Student: The target is 30S ribosomal protein S30 from Portibacter: MKIIIESPFTIDEASDQQIREKLHSLEEFKMNITQVFLYFKIDDGEANKVANCEIEIHLPGPVIFASDANKDFMKSFHSAFTKAKRQFLKRKEVLKSN

The starting antibody Fv is: VH: DVQLQESGPGLVKPSQSLSLTCSVTGYSLNDRGIWNWIRQFPGNKLEWMGYILRFGGTHYNPSLKNRVSITRDTSKNQFFLKLNSVTAEDTARYYCTRDRRGIDYWGQGTLVTVSA VL: DIVMTQSQKFMSTSVGDRVSITCKASQNINGAVAWYQQKPGQSPKLLIYSASNRQTGVPDRFTGSGSGTDFTLTINNMKSEDLADYFCQQYYSDYYTFGAGTKLELK

Here is the predicted structure of the unmutated complex.
């Protein structure tokens, strides 16, 4: 599946690989994921810069969206991914009961 | 309304470079989207050439090898195609497009003829 | 390369008919298929994305179906304005590929 990562900062190769591996792990559930968009933003507060990570999982039907923020961009990704996966599995359960 | 408009020379000599501009109105290149170049050959075959993302990341059709490059100028809301070492086989109608959930916006296309 | 095969280059049809245009992918693409309509002298127009999701403004007589490798665009109640070329496209990989197209013609 196609994964699009948009980031205003450089993502090191190791982090990029971890992100892609984690997103690809969703394919095991056979939910016909067509593409995934991952967006990083920097939220600039006076005392703290945080990275916001937004994940869009595209599949037949409505897009699954989740986001979270952290000072560490990889932590923001892992937290957003956990939220997205929860919604993804919930949709799988609804489809199974129909 | 979102509009994409291609511009550039309609005639290019073999072995030279083809350069095109896509001008975008009604939508910002700084917004989300995948910005493509796609060409249509005589006989209607469509070929995706590559795309550029909001922060400048690019992906290219491997069949074009390293002949293609796509760049952007966000201050002018434009993105560009360069195709090197053209031959008559590069004669086609060239489209710039936006893609997010399918390719939902297409330019009008511009015909480029490669001829001596 | 993911090859998208539209086995019918031409299809003859009549106004009011139900028309089905097929497209086969060379591998599983999870429904990452879009369908485009192109009329003479015009740019392609998006009809369907994600195999079955209708683009805004597209009449509900156009439906997309299929998964895995076999995909279908169906036109219910064919109208004269639907005479065009129809292309499928995969966006599952980073390298988009198109079918060769199917031209709808009047009988």
């Amino acid at each position: 599946m196609k994964i699009i990562i948009e980031s205003p900062f450089t993502i090191d190769e190791a982090s990029d690989q971890q992100i892609r591996e984690k997103l690809h792990s969703l394919e095991e559930f056979k939910m016909n994921i067509t593409q995934v968009f991952l967006y990083f933003k920097i939220d600039d507060g006076e005392a703290n810069k945080v990275a916001n990570c937004e994940i869009e999982i595209h599949l037949p039907g409505p897009v699954i969206f989740a986001s979270d923020a952290n000072k560490d961009f990889m932590k923001s990704f892992h937290s957003a991914f956990t939220k997205a996966k929860r919604q993804f599995l919930k949709r799988k359960e609804v489809l199974k009961s129909n | 309304d979102v509009q994409l408009q291609e511009s550039g020379p309609g005639l290019v000599k073999p072995s030279q470079s083809l350069s095109l501009t896509c001008s975008v109105t009604g939508y910002s290149l700084n917004d989300r989207g995948i910005w493509n170049w796609i060409r249509q050959f005589p006989g209607n075959k469509l070929e995706w050439m590559g795309y550029i993302l909001r922060f400048g990341g690019t992906h290219y059709n491997p069949s074009l090898k390293n002949r293609v490059s796509i760049t952007r100028d966000t201050s002018k809301n434009q993105f560009f195609l360069k195709l090197n070492s053209v031959t008559a086989e590069d004669t086609a109608r060239y489209y710039c497009t936006r893609d997010r959930r399918g390719i939902d916006y297409w330019g009008q296309g511009t015909l480029v003829t490669v001829s001596a | 390369d993911i090859v998208m095969t539209q086995s019918q280059k031409f299809m003859s049809t009549s106004v009011g008919d139900r028309v089905s245009i097929t497209c086969k992918a060379s591998q599983n693409i999870n429904g990452a298929v879009a369908w485009y309509q192109q009329k003479p002298g015009q740019s392609p127009k998006l009809l369907i994305y994600s195999a079955s999701n209708r683009q805004t403004g597209v009449p509900d007589r156009f439906t997309g179906s299929g998964s895995g490798t076999d995909f279908t665009l169906t036109i219910n109640n064919m109208k004269s304005e639907d005479l065009a070329d129809y292309f499928c496209q995969q966006y599952y990989s980073d390298y988009y590929t198109f079918g060769a197209g199917t031209k709808l013609e009047l009988k």

Tutor: Every structure and binding outcome here comes from computation, and none from measurement.

Student: Numbering each chain sequentially, is heavy-chain (HC) p.Asp99Glu + light-chain (LC) p.Ala32Gly expected to increase affinity?

Tutor: Yes, an increase is expected, and this mutant becomes the baseline. The longer HC Glu99 forms a salt bridge with target Lys2, which aspartate hardly reached. LC Gly32 withdraws from target Thr34, while LC Ser50 gains a hydrogen bond there and LC Asn53 engages target Leu59 and Pro60. Either mutation could be responsible.

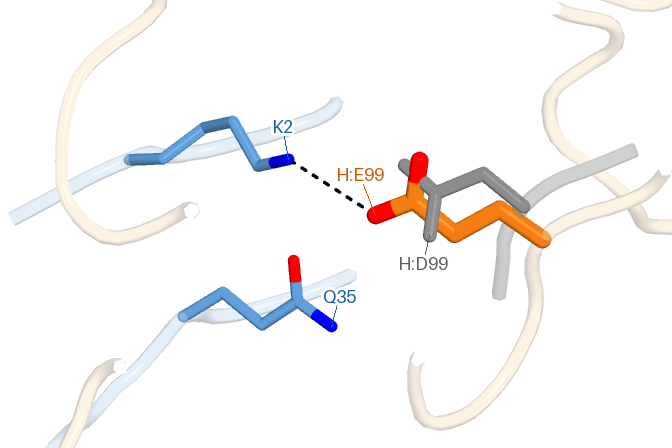
HC p.Asp99Glu near target Lys2 and Gln35, with the old side chain gray, the new orange and target residues blue. These views use one predicted model apiece and draw its polar contacts as dashes; only those that persist from model to model count as bonds in the text.

Student: How does HC p.Arg100Met + LC p.Ser50Leu bind compared with the baseline?

Tutor: Far more weakly, by prediction. HC Met100 loses arginine's salt bridge to target Glu56 and hydrogen bond to Tyr39. LC Leu50 rests against target Thr34 but cannot hydrogen-bond to it. The lost polar contacts plausibly explain the drop.

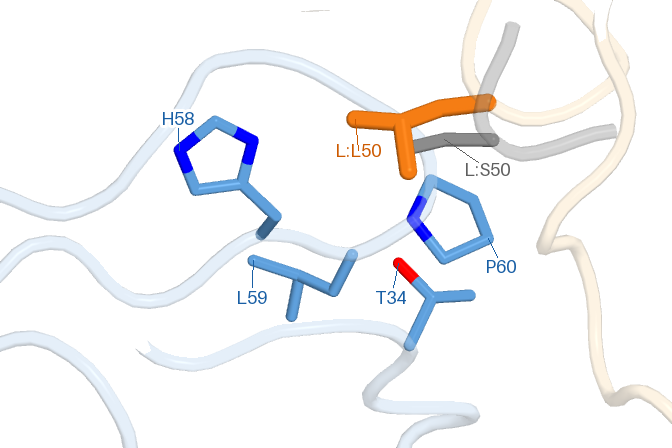
LC p.Ser50Leu beside target Thr34, His58, Leu59 and Pro60.

Student: How does HC p.Arg54Ala + LC p.Tyr91Arg change affinity?

Tutor: It probably lowers it sharply. HC Arg54 paired with target Glu6, and LC Tyr91 lay against target Gln35. The mutant has no reliable modelled placement, so the cause is unclear.

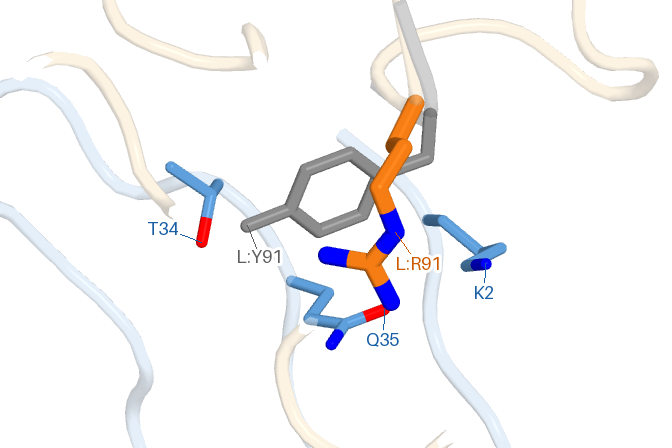
LC p.Tyr91Arg overlaid on the baseline pose, near target Lys2, Thr34 and Gln35.

Student: What would you anticipate from HC p.Arg54Thr + p.Phe55Tyr?

Tutor: Essentially no predicted change, so the baseline stays. HC Thr54 replaces the salt bridge to target Glu6 with hydrogen bonds, and HC Tyr55 covers target Glu6, Ser7 and Pro8 as phenylalanine did. That salt bridge appears replaceable.

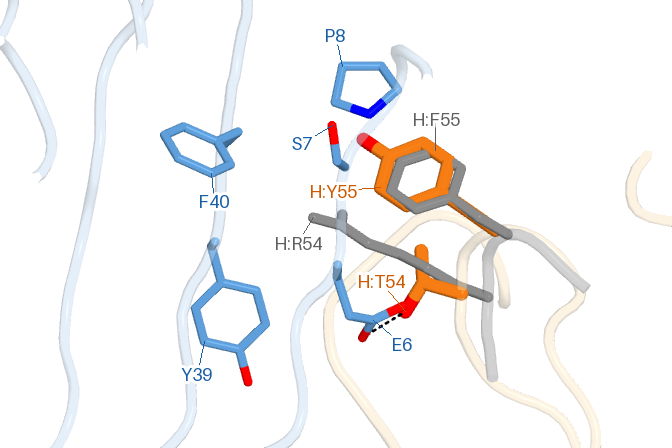
HC p.Arg54Thr + p.Phe55Tyr around target Glu6, Ser7 and Pro8.

Student: Is LC p.Ser50Met + p.Ser52Thr expected to increase affinity?

Tutor: No, a decrease is expected. LC Met50 trades a hydrogen bond to target Thr34 for packing on Thr34, His58 and Leu59, while LC Thr52 makes no lasting contact. LC Asn53 loses its hold on target Leu59 through Gly61, perhaps displaced by the added bulk.

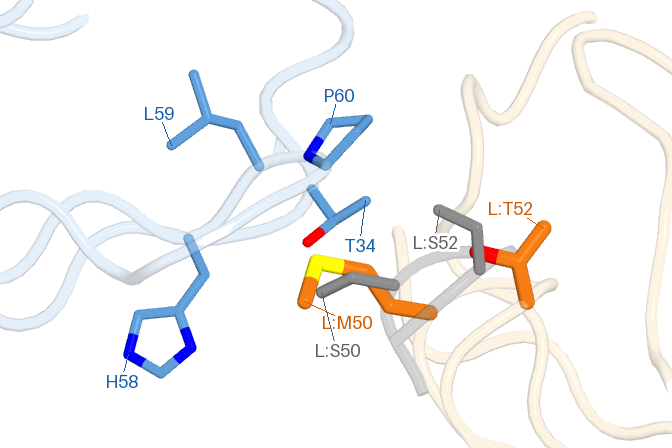
LC p.Ser50Met + p.Ser52Thr near target Thr34, His58, Leu59 and Pro60.

Student: How does HC p.Arg32Pro + LC p.Asn53Arg compare with the baseline?

Tutor: It is predicted to bind far more weakly, with no dependable pose. Proline cannot reproduce HC Arg32's salt bridges to target Glu54 and Glu56. Arginine may also be too long where LC Asn53 bonded to the backbone of target Leu59 and Gly61.

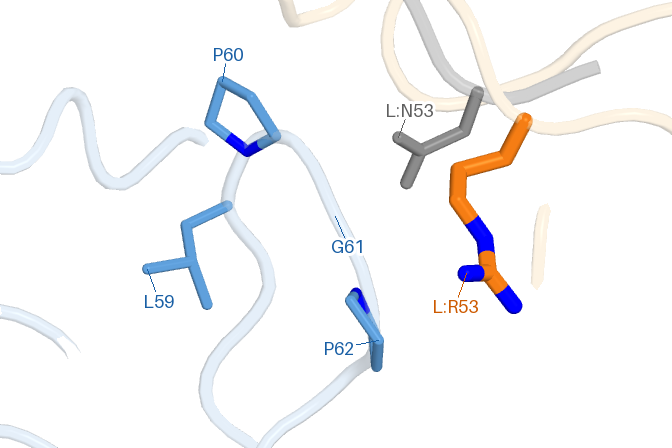
LC p.Asn53Arg beside target Leu59 through Pro62.

Student: What does LC p.Gly31Ala + p.Tyr92Asp do to affinity?

Tutor: It probably lowers it. LC Ala31 adds packing on target Asn32 and Pro60. LC Asp92 keeps a bond to the target's Met1 backbone, but loses tyrosine's packing there and its bonds to Lys2 and Glu27. HC Glu99's salt bridge also disappears. An acid near target Glu27 may be unwelcome.

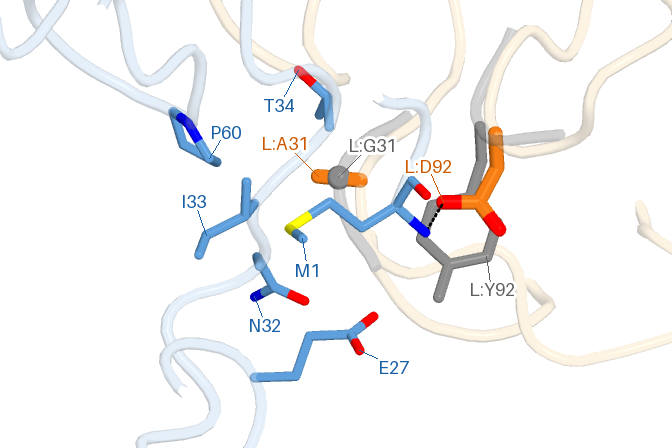
LC p.Gly31Ala + p.Tyr92Asp near target Met1, Glu27, Asn32 and Pro60.

Student: What outcome would you expect for LC p.Gly31His + p.Asp94Tyr?

Tutor: A large predicted decline. LC Gly31 only grazed target Asn32 and Thr34, and LC Asp94 grazed target Lys2. The rings might crowd these spots, but without a trustworthy pose the contacts cannot tell us.

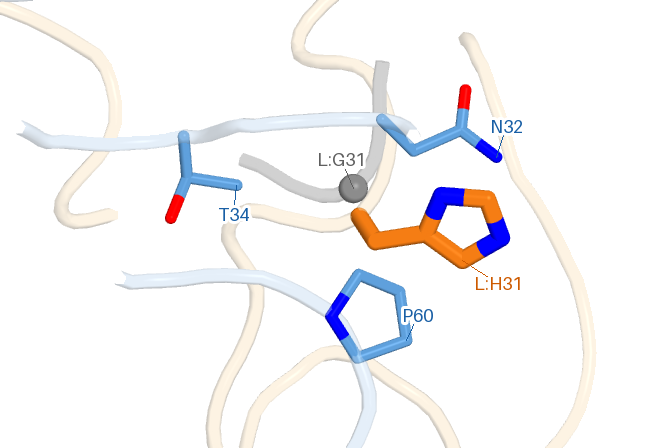
LC p.Gly31His near target Asn32, Thr34 and Pro60.

Student: Should HC p.Phe55Leu + LC p.Tyr96Leu increase affinity?

Tutor: No, a large decrease is expected. HC Leu55 still covers target Glu6 through Pro8, but LC Leu96 gives up tyrosine's hydrogen bond and packing with target Lys2. That makes LC position 96 the likelier cause.

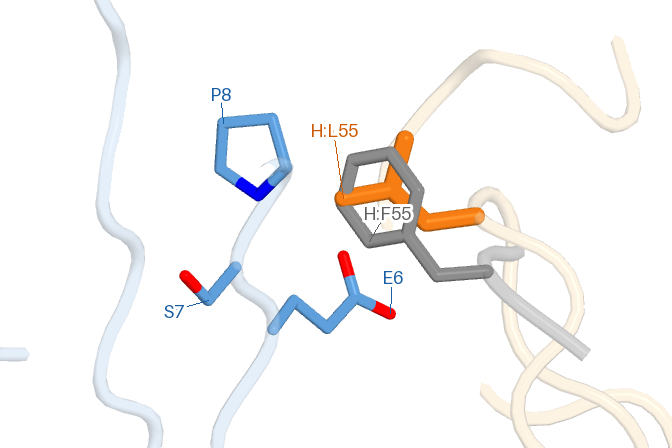
HC p.Phe55Leu against target Glu6, Ser7 and Pro8.

Student: Describe how HC p.Ile34Val + p.Arg54Lys binds relative to the baseline.

Tutor: About equally in the model, so it is not kept. The shorter HC Val34 retains target Phe37 but loses Ile4, and HC Lys54 scarcely reaches target Glu6. Again, that salt bridge seems dispensable.

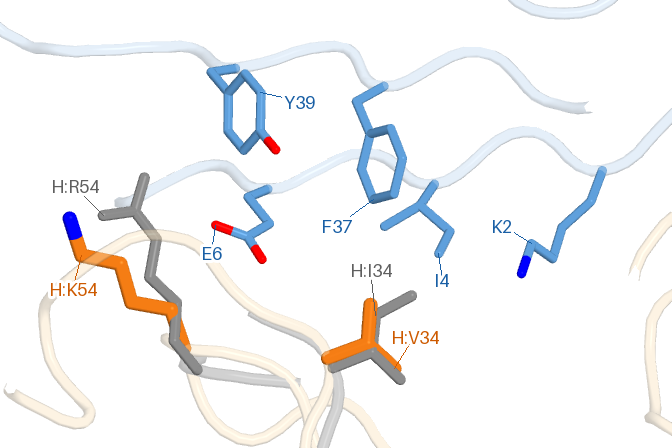
HC p.Ile34Val + p.Arg54Lys near target Ile4, Glu6 and Phe37.

Student: How does HC p.Arg100Tyr + LC p.Gly31Ala change affinity?

Tutor: It probably raises it, and both mutations enter the baseline. HC Tyr100 replaces arginine's salt bridge to target Glu56 with a hydrogen bond and packs on Glu56 and His58, which methionine did not manage. LC Ala31 again settles against target Asn32 and Pro60. Its presence here suggests LC Asp92 caused the earlier decline.

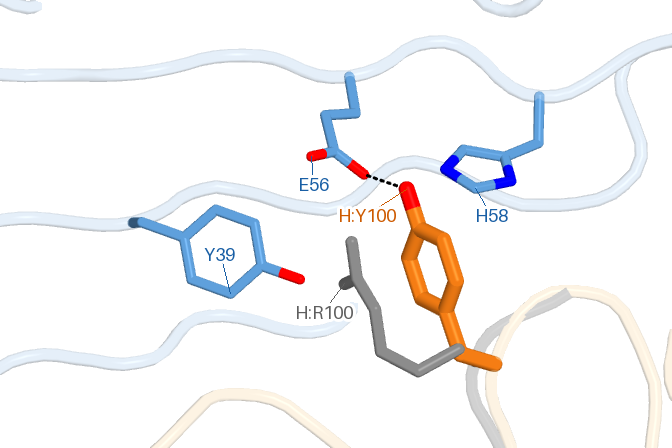
HC p.Arg100Tyr beside target Tyr39, Glu56 and His58.

Student: What would you anticipate from HC p.Tyr51Gln + LC p.Asn53Asp?

Tutor: A predicted improvement, giving a new baseline. HC Gln51 hydrogen-bonds to target Lys2, which tyrosine only brushed. LC Asp53 keeps asparagine's contacts with target Pro60 and Gly61. Meanwhile, HC Arg54 exchanges its salt bridge to target Glu6 for a backbone hydrogen bond. The new Lys2 bond may help, though neither mutation is isolated.

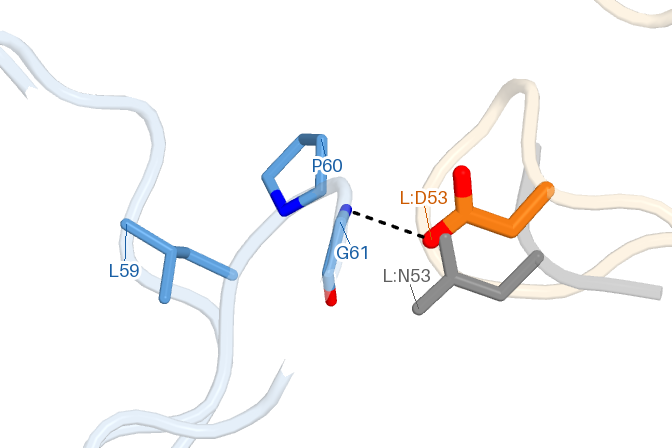
LC p.Asn53Asp beside target Leu59, Pro60 and Gly61.

Student: Is HC p.Gly56Arg + p.His59Tyr expected to increase affinity?

Tutor: No, little change is expected, and the baseline stands. HC Arg56 loses glycine's backbone bond to target Glu6, while HC Tyr59 packs on target Lys2, which histidine hardly met. The two may offset each other.

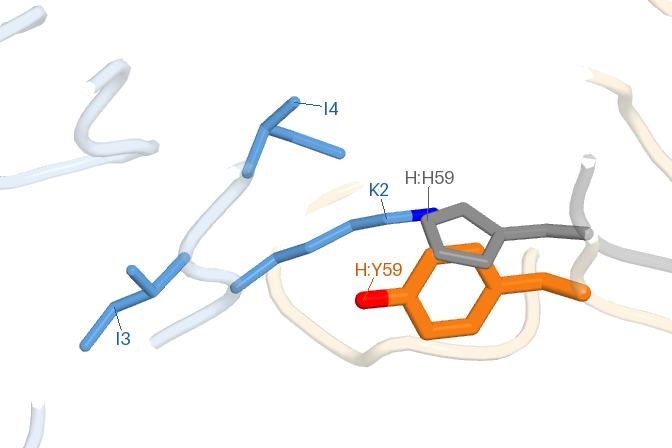
HC p.His59Tyr near target Lys2, Ile3 and Ile4.

Student: How does HC p.Glu99Gly + LC p.Ser50Thr bind by comparison?

Tutor: Far more weakly, in the prediction. HC Glu99 hydrogen-bonds to target Gln35 in this baseline; glycine loses that and may loosen the loop. LC Thr50 keeps serine's contact with target Pro60 and adds Leu59, evidently without compensating.

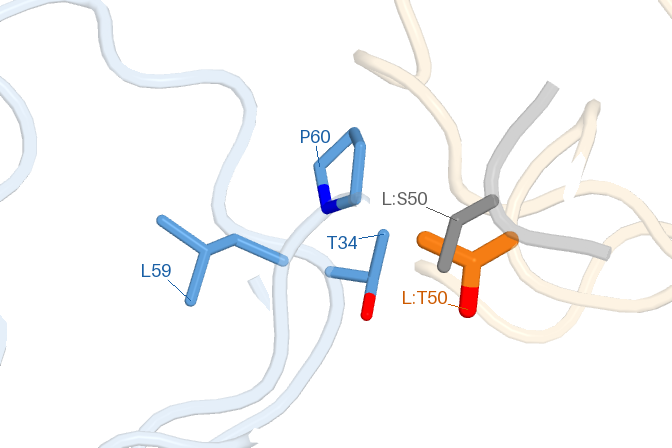
LC p.Ser50Thr near target Thr34, Leu59 and Pro60.

Student: What does HC p.Ile34Leu + p.Arg101Gln do to affinity?

Tutor: It probably leaves it unchanged, so neither is adopted. HC Leu34 preserves the hydrophobic contact with target Ile4 and Phe37. HC Gln101 lies against target Val63 as arginine did, suggesting that charge is unnecessary there.

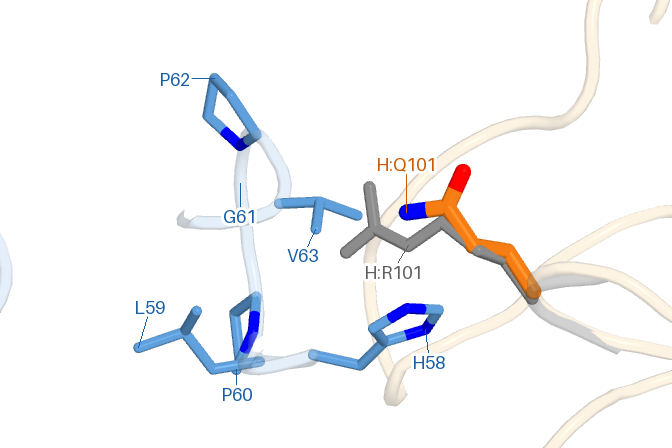
HC p.Arg101Gln alongside target His58 through Val63.

Student: What outcome would you expect for HC p.Phe55Trp + LC p.Tyr96Phe?

Tutor: A large predicted decline. Without its hydroxyl, LC Phe96 loses hydrogen bonds to target Lys2 and Gln35. HC Trp55 shifts from target Tyr39 and Lys41 toward Pro8, and its loop loses backbone bonds to Glu6. Either loss could matter.

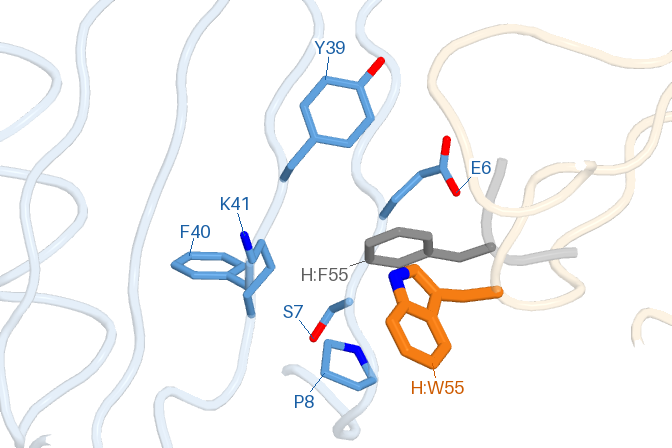
HC p.Phe55Trp among target Glu6, Pro8, Tyr39 and Lys41.

Student: Should HC p.Arg101Ile + LC p.Ser50Thr increase affinity?

Tutor: No, a large decrease is expected. HC Ile101 contacts target His58 instead of Val63, and LC Thr50 again adds target Leu59. These contacts do not explain so large a drop, though Thr50's presence in both declining mutants casts suspicion on it.

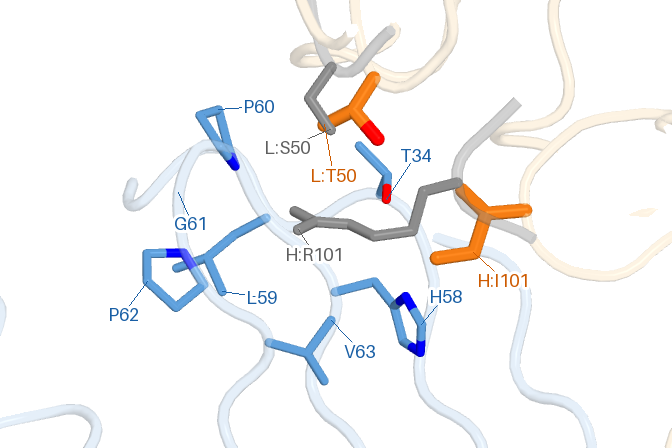
HC p.Arg101Ile + LC p.Ser50Thr near target Thr34 and His58 through Val63.

Student: How does LC p.Tyr92Met + p.Asp94Gln bind compared with the baseline?

Tutor: It is predicted to bind more weakly. LC Met92 keeps the packing on target Met1 and the backbone bond to Lys2, but loses tyrosine's hydrogen bonds to Met1 and Glu27. LC Gln94 loses aspartate's backbone bond to target Lys2. Packing alone seems insufficient here.

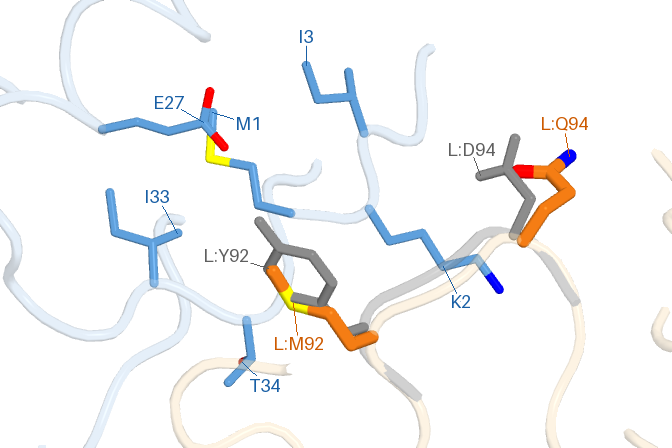
LC p.Tyr92Met + p.Asp94Gln near target Met1, Lys2, Glu27 and Thr34.

Student: Which design is best overall?

Tutor: The one carrying HC p.Tyr51Gln + p.Asp99Glu + p.Arg100Tyr and LC p.Gly31Ala + p.Ala32Gly + p.Asn53Asp. It has a confidently modelled interface and is predicted to bind far better than the start: VH: DVQLQESGPGLVKPSQSLSLTCSVTGYSLNDRGIWNWIRQFPGNKLEWMGQILRFGGTHYNPSLKNRVSITRDTSKNQFFLKLNSVTAEDTARYYCTREYRGIDYWGQGTLVTVSA VL: DIVMTQSQKFMSTSVGDRVSITCKASQNINAGVAWYQQKPGQSPKLLIYSASDRQTGVPDRFTGSGSGTDFTLTINNMKSEDLADYFCQQYYSDYYTFGAGTKLELK

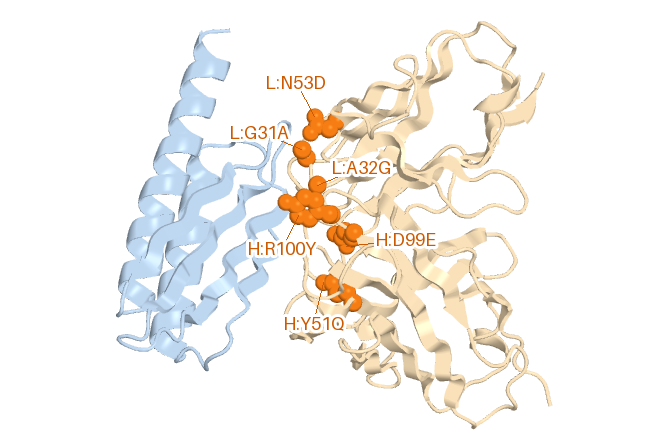
The final complex, with the target pale blue, the binder pale orange and side chains differing from the start as orange spheres.

Student: What does this target want from a binder?

Tutor: The predictions favor hydrogen-bond partners for target Lys2 and Gln35, supplied by HC Gln51, HC Glu99 and LC Tyr96, with LC Tyr92 reaching target Met1 and Glu27. They favor HC Arg32 at the acidic target Glu54 and Glu56, and HC Tyr100 for combined bonding and packing at Glu56 and His58. An aliphatic HC residue 34 suits target Phe37, and the loop around HC Phe55 holds target Glu6. Small side chains at LC 31, 32 and 50, with LC Asp53 or Asn53, suit the surface around target Thr34 and Pro60.

They disfavor replacing LC Tyr91, Tyr92 or Tyr96, enlarging LC Ser50, putting a ring at LC 31, or stripping the polar groups from HC 32, 99 or 100. Since every mutation came paired with another, these individual preferences remain inferences.